# A nanobody against a bacterial GIY-YIG domain-containing protein

The target, a bacterial GIY-YIG domain-containing protein: MNSYFVYIVRCSDEAYYTGITNDIDRRISEHNFGIDSKCFTFKRRPVELVYSEYFSNVKDAISMEKRIKGWTRKKKEALIKGDFEELVRLSKKGSHTSTGSV

The starting nanobody: QVQLQESGGGLVQAGGSLRLSCVASGRTLSGFINVWFRQAPGKERKFVAAIFGERTNYAESVKGRFTISRDNAKNTVHLQMNSLKPEDTAVYYCHSYDLITGEHYWGKGTQVTVSS

Predicted complex (target, then binder):
Amino acid sequence: MNSYFVYIVRCSDEAYYTGITNDIDRRISEHNFGIDSKCFTFKRRPVELVYSEYFSNVKDAISMEKRIKGWTRKKKEALIKGDFEELVRLSKKGSHTSTGSV
Amino acid sequence: QVQLQESGGGLVQAGGSLRLSCVASGRTLSGFINVWFRQAPGKERKFVAAIFGERTNYAESVKGRFTISRDNAKNTVHLQMNSLKPEDTAVYYCHSYDLITGEHYWGKGTQVTVSS
């Protein structure tokens, strides 16, 4: 059975990074060990896992990851906190503020 | 297109229980935030409860009395309403926000009336 997770880490400078993996613990360890010097998180270590969501369908996981990457900081924070009332409210207003997240 | 259909409303005595259902058609509920809102006559529509994945939120006025749940196999969201009070009287609306496409969907509502 294949497992897919969309996740968000908080970096040392408070930036968020969104990714997808089949193994959360391994991926967080890879970020913090710095195995990829070109990764957004490399110079922003340590990172802390702040959100993850399981998907059984890889296409849904990929689509969700891409959508979250494009969200404002406020929307990402609402998702992290589980404040779904706020997240839905922010989505109706059509926020145009971009953030430095990837 | 996603269409939402609520059921389970009706008249109930104070202290009673009702279970609302919202069946989605067109797509699975994976990737949706599912929300119940309610609207009493002459008032603004108000948040009741939401579910996404295994996480839930509740309005303070319903915590401990209402439970939102989701059955992904049946593409259905439920609201179990216990210990009902006259102030819970409202039209209850099912709402789904598709995190993948950014689209919002609403049901037509189901009336809940709680008599004293």

The site was largely helical. It combined the target's hydrophobic Met64, Trp71, Leu79, Phe84, Leu87 and Val88 with polar residues such as Asp60, Arg67, Asp83 and Ser91, while a strand contributed Tyr51, Glu53 and Phe55. Residues are numbered sequentially along each chain, without an antibody scheme.

All structures and binding outcomes here were computed predictions, not measurements. Each trial made replacements in the parent, the best nanobody so far, and was compared with it.

## Trial 1

In CDR3, the replacements were leucine 99 to asparagine and threonine 101 to isoleucine. Leu99 had rested against target Met64 and Trp71, its backbone hydrogen-bonded to Arg67, which Thr101 only grazed. Predicted binding was far weaker, and no reliable pose emerged. A polar amide probably suited this hydrophobic patch poorly.

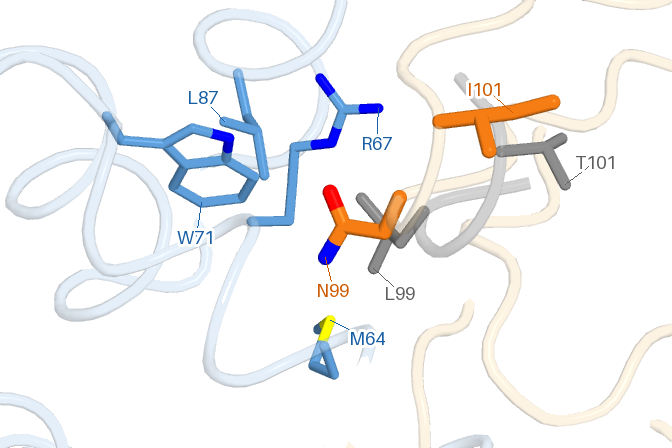
Leucine 99 to asparagine and threonine 101 to isoleucine near target Met64, Arg67 and Trp71, with old side chains gray, new ones orange and target residues blue. Here and below, any dashes link polar atoms that lie close in one sampled model; the description keeps to bonds found in a majority of the models.

## Trial 2

CDR2 received arginine 55 to valine and asparagine 57 to histidine. Arg55 had touched target Tyr51 and Phe84 and hydrogen-bonded to the Leu79 and Ile80 backbone; Asn57 had bonded to the Phe84 backbone. The variant ranked far worse and could not be placed confidently. Valine's inability to make arginine's hydrogen bonds may have contributed.

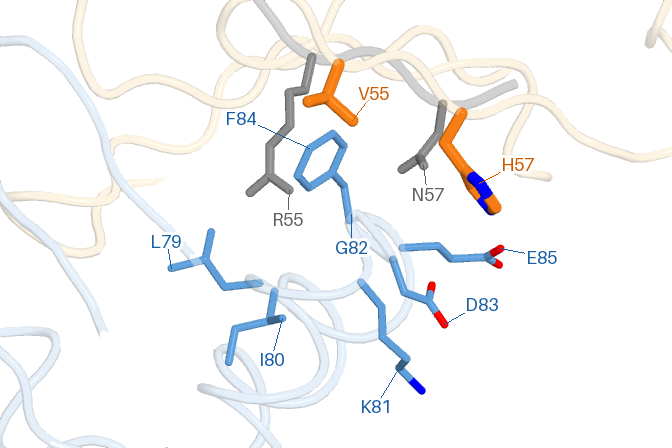
Arginine 55 to valine and asparagine 57 to histidine beside target Leu79, Ile80 and Phe84.

## Trial 3

The replacements were glycine 31 to asparagine in CDR1 and asparagine 57 to glutamine. Gly31 had lacked steady contacts, while Asn57 had bonded to the target's Phe84 backbone. This was a far better predicted binder and became the parent.

Asn31 hydrogen-bonded to target Asp60. Gln57 kept the Phe84 bond and added others to Asp83 and the Glu85 backbone, probably because its extra methylene extended the amide's reach. Either replacement, or both, could have supplied the gain.

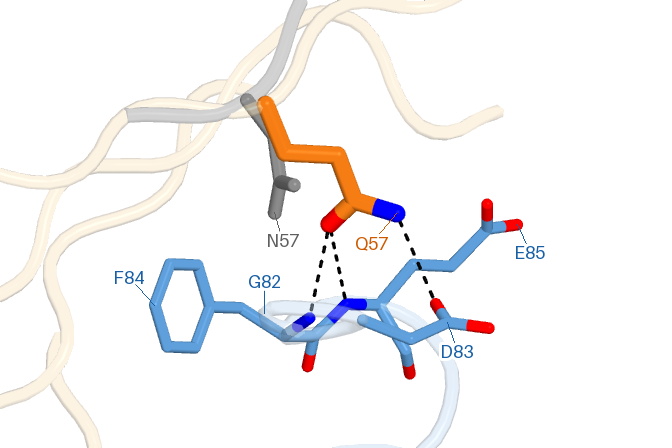
Asparagine 57 to glutamine beside target Asp83, Phe84 and Glu85.

## Trial 4

CDR3 took tyrosine 97 to histidine, isoleucine 100 to aspartate and histidine 104 to isoleucine. Tyr97 had touched target Val88, and both it and His104 had hydrogen-bonded to Ser91. Ile100 had lain against Asp60 and Ser63, its backbone bonded to Arg67. The modelled interaction got far weaker, leaving the pose uncertain. Repulsion between the new aspartate and target Asp60 was one plausible cause.

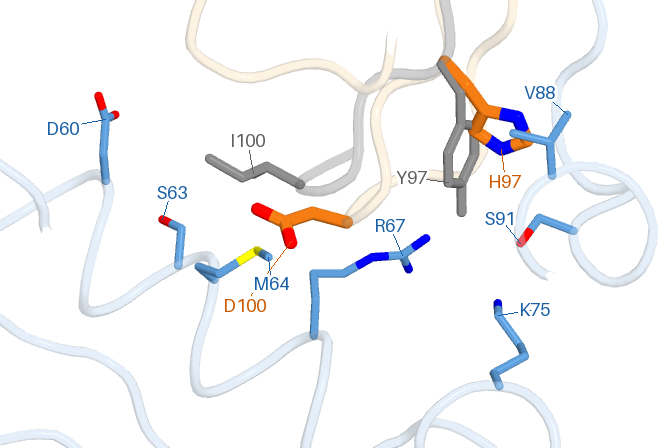
Isoleucine 100 to aspartate and tyrosine 97 to histidine, laid onto the parent's pose near target Asp60 and Ser91.

## Trial 5

This trial combined asparagine 31 to threonine, tyrosine 97 to glycine and isoleucine 100 to threonine. The old residues had contacted target Asp60, Val88 and Ser91, and Asp60, Ser63 and Arg67, respectively. The variant was far inferior by the score.

The nanobody shifted: Thr100 reached target Arg67 and Trp71, but Gly97 held nothing steadily, and Thr31 and Gln57 lacked the bonds to Asp60 and Asp83. The new contacts, including a salt bridge from binder Asp98 to Arg67, apparently could not compensate.

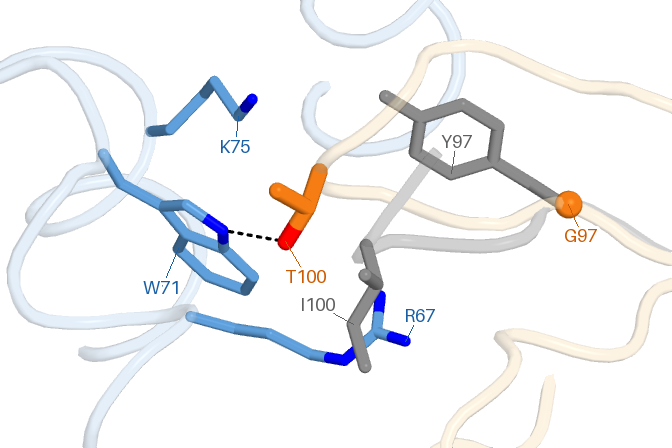
Isoleucine 100 to threonine and tyrosine 97 to glycine near target Arg67 and Trp71, with the parent laid onto the new pose.

## Trial 6

The replacements were isoleucine 33 to tyrosine, arginine 55 to serine and threonine 56 to leucine. Ile33 had nestled against target Phe84, Leu87 and Val88, Arg55 had bonded to the Leu79 and Ile80 backbone, and Thr56 had skimmed Phe84. The design ranked far worse, with no dependable pose. Tyrosine may have crowded the patch, and serine was probably too short for arginine's bonds.

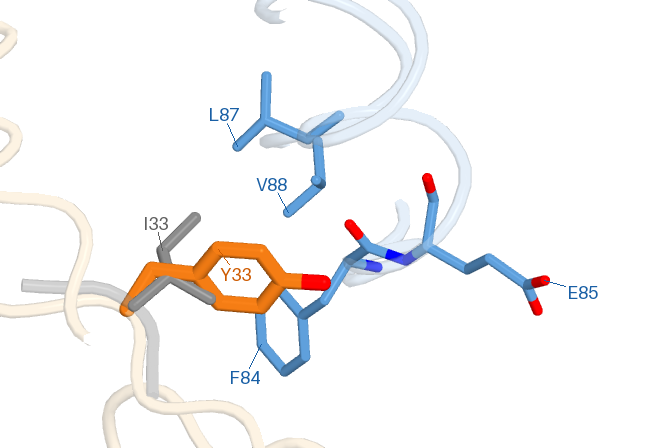
Isoleucine 33 to tyrosine beside target Phe84, Leu87 and Val88.

## Trial 7

Isoleucine 33 to histidine accompanied leucine 99 to valine and glycine 102 to glutamine. Ile33 and Leu99 had covered the target's Phe84 and Met64 patches, respectively; Gly102 had brushed Arg67 and Lys93. Predicted binding was far weaker, and the placement was unresolved. A polar ring at 33 and a shorter chain at 99 may both have reduced hydrophobic contact.

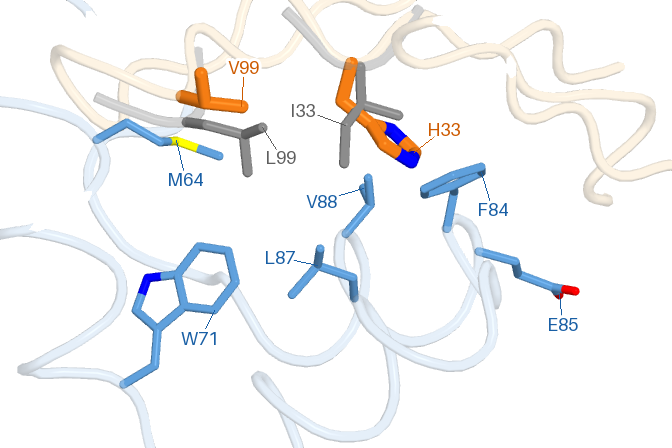
Leucine 99 to valine and isoleucine 33 to histidine, laid onto the parent's pose near target Met64, Trp71 and Phe84.

## Trial 8

The replacements were isoleucine 33 to leucine, leucine 99 to isoleucine and threonine 101 to glycine. Ile33 had met target Phe84, Leu87 and Val88; Leu99 had met Met64, Trp71 and Arg67; Thr101 had grazed Arg67. The variant was superior by the score and became the parent.

All three positions kept their partners. Elsewhere, binder Asn31 gained target Phe55 and Ile100 gained Met64, while Phe52 lost Glu53 and Tyr97 lost Val88. Altered branching or a more flexible CDR3 may have refined the fit, but no replacement could be credited alone.

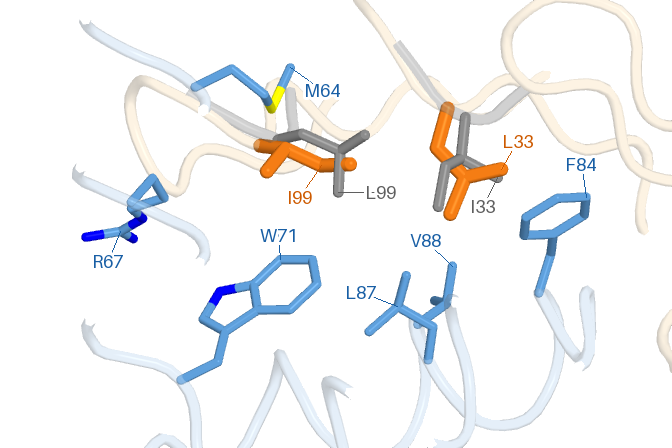
Leucine 99 to isoleucine and isoleucine 33 to leucine near target Met64, Trp71, Phe84 and Val88.

## Trial 9

Phenylalanine 52 to glycine, in CDR2, was paired with isoleucine 99 to leucine. Phe52 had leaned on target Leu79 and Phe84, and Ile99 on Met64 and Trp71. The result was a poorer predicted binder. Leu99 kept those contacts, but Gly52 scarcely reached Phe84, and binder Leu33 lost target Val88. Removing the ring probably left hydrophobic surface uncovered, although the reversal at 99 could also have mattered.

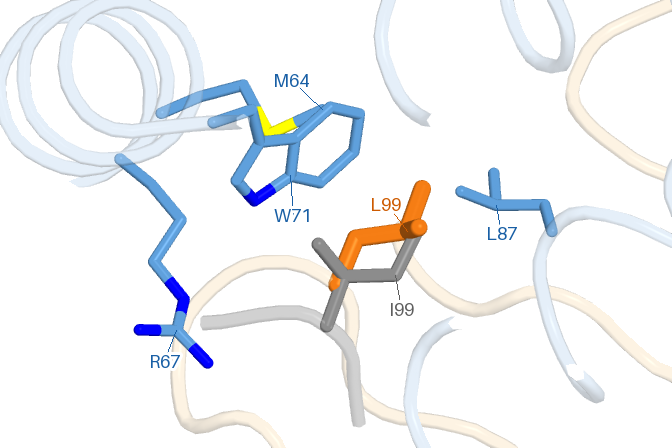
Isoleucine 99 to leucine beside target Met64, Arg67 and Trp71.

## Trial 10

CDR2 took glycine 53 to asparagine and arginine 55 to aspartate. Gly53 had grazed target Glu53, while Arg55 had contacted Tyr51, Phe84 and the Leu79 and Ile80 backbone. The modelled interaction got weaker. Asn53 remained peripheral, and Asp55 retained only Phe84. A short carboxylate cannot donate hydrogen bonds to backbone carbonyls, which likely contributed.

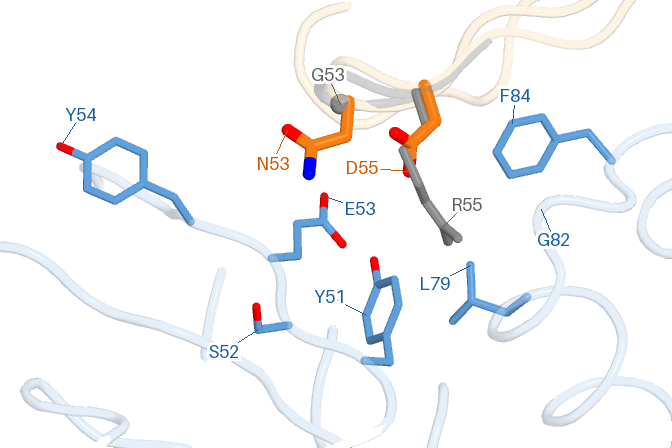
Arginine 55 to aspartate and glycine 53 to asparagine near target Tyr51, Glu53, Leu79 and Phe84.

## Trial 11

The replacements were threonine 56 to isoleucine and tyrosine 97 to arginine. Thr56 had skimmed target Phe84, and Tyr97 had hydrogen-bonded to Ser91. The variant ranked far worse. Ile56 stayed marginal, and Arg97 touched Ser91 without bonding. The pose shifted, separating binder Leu33 from target Leu87 and Val88. A charge beside that hydrophobic patch may have been disruptive.

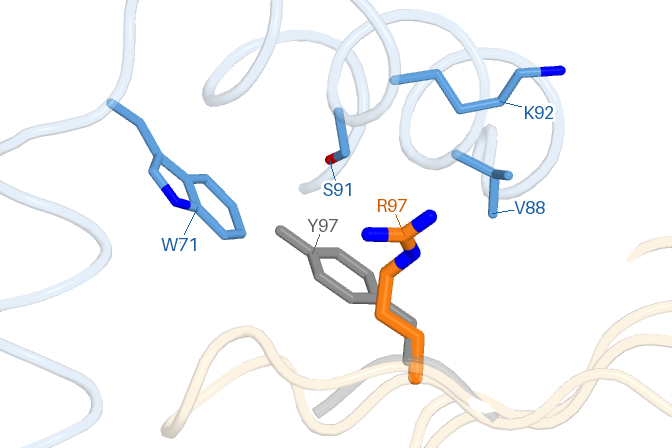
Tyrosine 97 to arginine near target Trp71, Val88 and Ser91.

## Trial 12

Phenylalanine 52 to leucine came with tyrosine 97 to tryptophan. Phe52 had touched target Leu79 and Phe84; Tyr97 had bonded to Ser91. Predicted binding was about the same, and the parent was retained. Leu52 kept only Phe84. Trp97 lost the hydrogen bond but spread across Trp71, Leu87 and Ser91, so broader packing may have offset the losses.

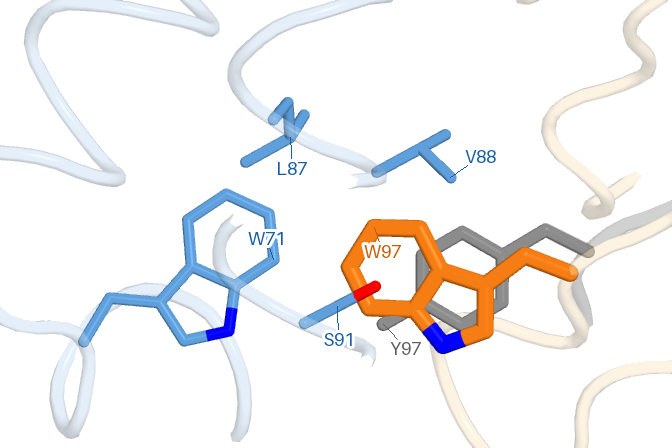
Tyrosine 97 to tryptophan near target Trp71, Leu87 and Ser91.

## Trial 13

The replacements were arginine 55 to glycine, glutamine 57 to arginine and tyrosine 97 to proline. The old residues had hydrogen-bonded to target Leu79 and Ile80, Asp83 through Glu85, and Ser91, respectively. The design was far inferior by the score.

It adopted a different pose, with the Gly55 backbone bonded to target Glu53, Arg57 against Phe84 and Pro97 against Val88. Losing the original bonds probably removed what had oriented the nanobody.

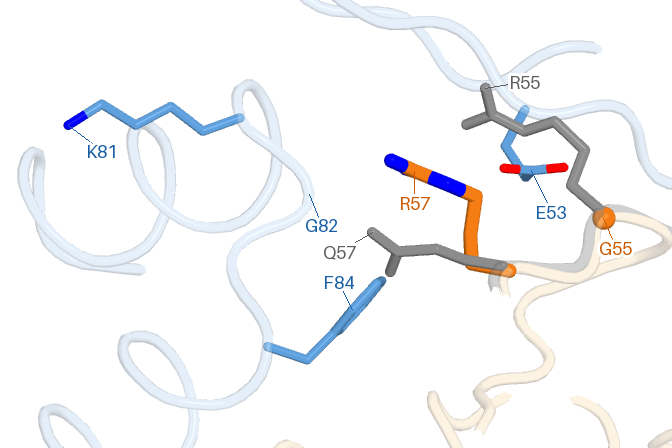
Glutamine 57 to arginine and arginine 55 to glycine near target Glu53 and Phe84, with the parent laid onto the new pose.

## Trial 14

This trial joined asparagine 31 to phenylalanine with histidine 95 to phenylalanine in CDR3. Asn31 had touched target Phe55 and bonded to Asp60; His95 had hardly reached Val88. The variant ranked about level, so the parent stayed. Phe31 lay against target Phe55 and Met64, and Phe95 against Val88. Hydrophobic contact seemingly made up for the lost hydrogen bond.

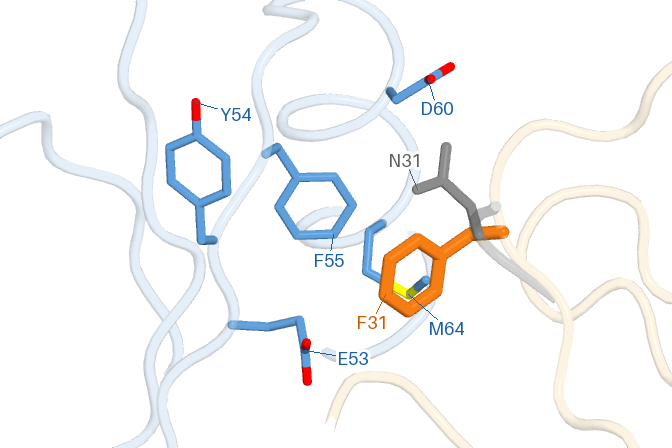
Asparagine 31 to phenylalanine near target Phe55, Asp60 and Met64.

## Trial 15

The replacements were arginine 55 to tryptophan, isoleucine 100 to tyrosine and glycine 101 to tyrosine. Arg55 had bonded to the target's Leu79 and Ile80 backbone, Ile100 had touched Asp60, Ser63 and Met64, and Gly101 had brushed Arg67. This was a far poorer predicted binder, lacking a credible pose. The large rings may have crowded the interface while sacrificing arginine's bonds.

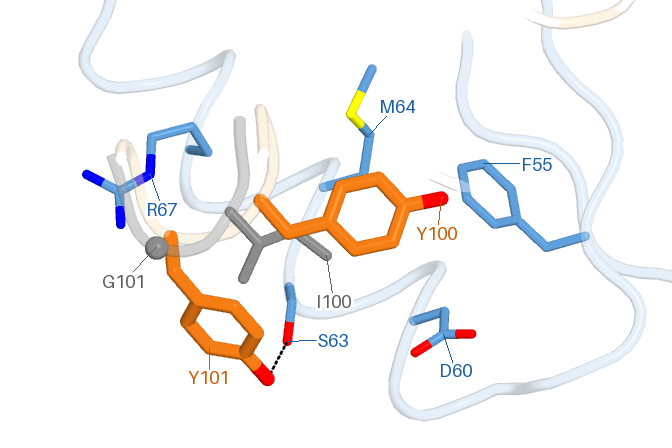
Isoleucine 100 to tyrosine and glycine 101 to tyrosine near target Asp60, Ser63, Met64 and Arg67.

## Trial 16

Asparagine 31 to phenylalanine was combined with valine 35 to methionine and tyrosine 97 to methionine. Asn31 and Tyr97 had bonded to target Asp60 and Ser91, respectively, and Val35 had grazed Val88. The modelled interaction got far weaker.

Phe31 touched target Phe55 and Asp60, and both methionines reached Val88, but the two hydrogen bonds vanished and binder Leu33 lost target Leu87. Since Phe31 had been tolerated in trial 14, the methionines were the likelier cause.

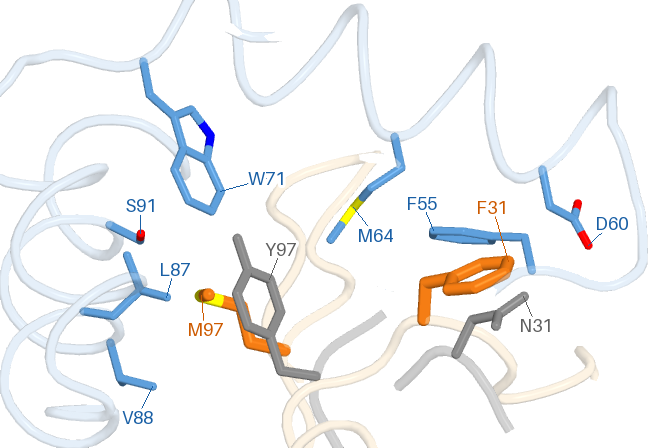
Asparagine 31 to phenylalanine and tyrosine 97 to methionine near target Phe55, Asp60, Val88 and Ser91.

## Trial 17

CDR2 received phenylalanine 52 to leucine and threonine 56 to valine. Phe52 had contacted target Leu79 and Phe84, while Thr56 had skimmed Phe84. Predicted binding was essentially unchanged, and the parent remained. Val56 stayed peripheral, and binder Asn31 switched its bond from target Asp60 to Glu53. Leu52 again held Phe84, suggesting that position 52 needed hydrophobic bulk but not necessarily a ring.

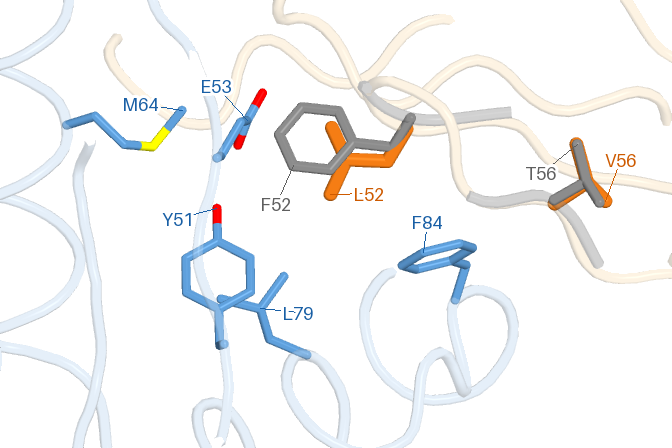
Phenylalanine 52 to leucine and threonine 56 to valine near target Leu79 and Phe84.

## Trial 18

The replacements were arginine 55 to valine, glutamine 57 to asparagine and histidine 95 to tyrosine. Arg55 and Gln57 had bonded to target Leu79, Ile80 and Asp83 through Glu85; His95 had brushed Val88. The variant ranked far worse. Tyr95 gained contact with Val88, but of those hydrogen bonds only the one from position 57 to Phe84 survived. The shorter CDR2 side chains probably could not sustain the network.

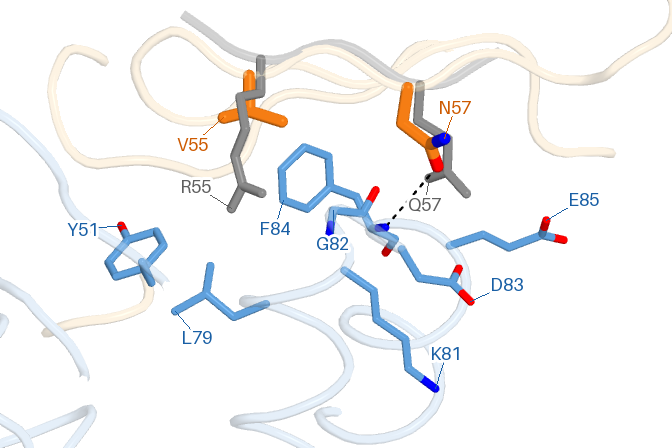
Glutamine 57 to asparagine and arginine 55 to valine near target Leu79, Asp83, Phe84 and Glu85.

## Trial 19

Asparagine 31 to arginine came with glutamine 57 to isoleucine and isoleucine 99 to valine. Asn31 had bonded to target Asp60 and Gln57 to Asp83 through Glu85, while Ile99 had rested on Met64 and Trp71. Predicted binding was far weaker.

The pose shifted. Arg31 formed a salt bridge with target Asp60 and Val99 kept its partners, but Ile57 merely touched Phe84. The new charge pair apparently could not make up for losing glutamine's hydrogen bonds.

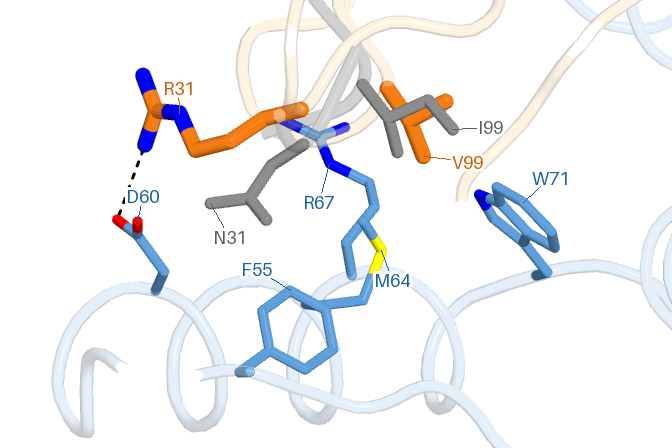
Isoleucine 99 to valine and asparagine 31 to arginine near target Asp60, Met64 and Trp71.

## The resulting design

The best design came from trial 8: QVQLQESGGGLVQAGGSLRLSCVASGRTLSNFLNVWFRQAPGKERKFVAAIFGERTQYAESVKGRFTISRDNAKNTVHLQMNSLKPEDTAVYYCHSYDIIGGEHYWGKGTQVTVSS

It carried Asn31 and Gln57 from trial 3, together with Leu33, Ile99 and Gly101. It ranked far better than the starting nanobody, and its interface was predicted with confidence.

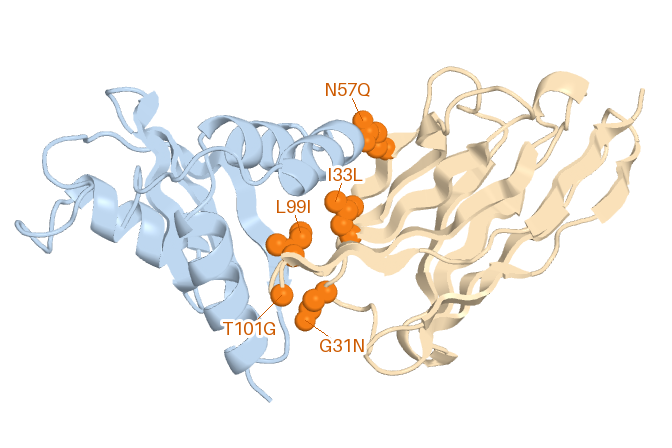
The final complex, with the target pale blue, the nanobody pale orange and side chains that differ from the start as orange spheres.

## What the target wanted

The predictions favored hydrophobic cover for two patches. Around target Phe84, Leu87 and Val88, the binder used leucine or isoleucine at 33 and phenylalanine or leucine at 52, with Ala50 and framework Phe47 alongside. Around target Met64 and Trp71, it used isoleucine or leucine at 99, beside Ile100.

They also favored long hydrogen-bond donors in CDR2: Arg55 for the target's Leu79 and Ile80 backbone, and Gln57 for Asp83 through Glu85. Every variant that replaced Arg55 ranked worse. Position 97 did best with a large aromatic, tyrosine or tryptophan, against target Ser91. Position 31 accepted asparagine for target Asp60 or, in one combination, phenylalanine for target Phe55 and Met64.

The changes to avoid were shortening 55 or 57, removing the side chain at 52, placing polar or aromatic groups at 33, making 99 or 100 polar, crowding 100 and 101 with rings, and giving up the large aromatic at 97. Because replacements always came in groups, these preferences remained inferences from computed outcomes.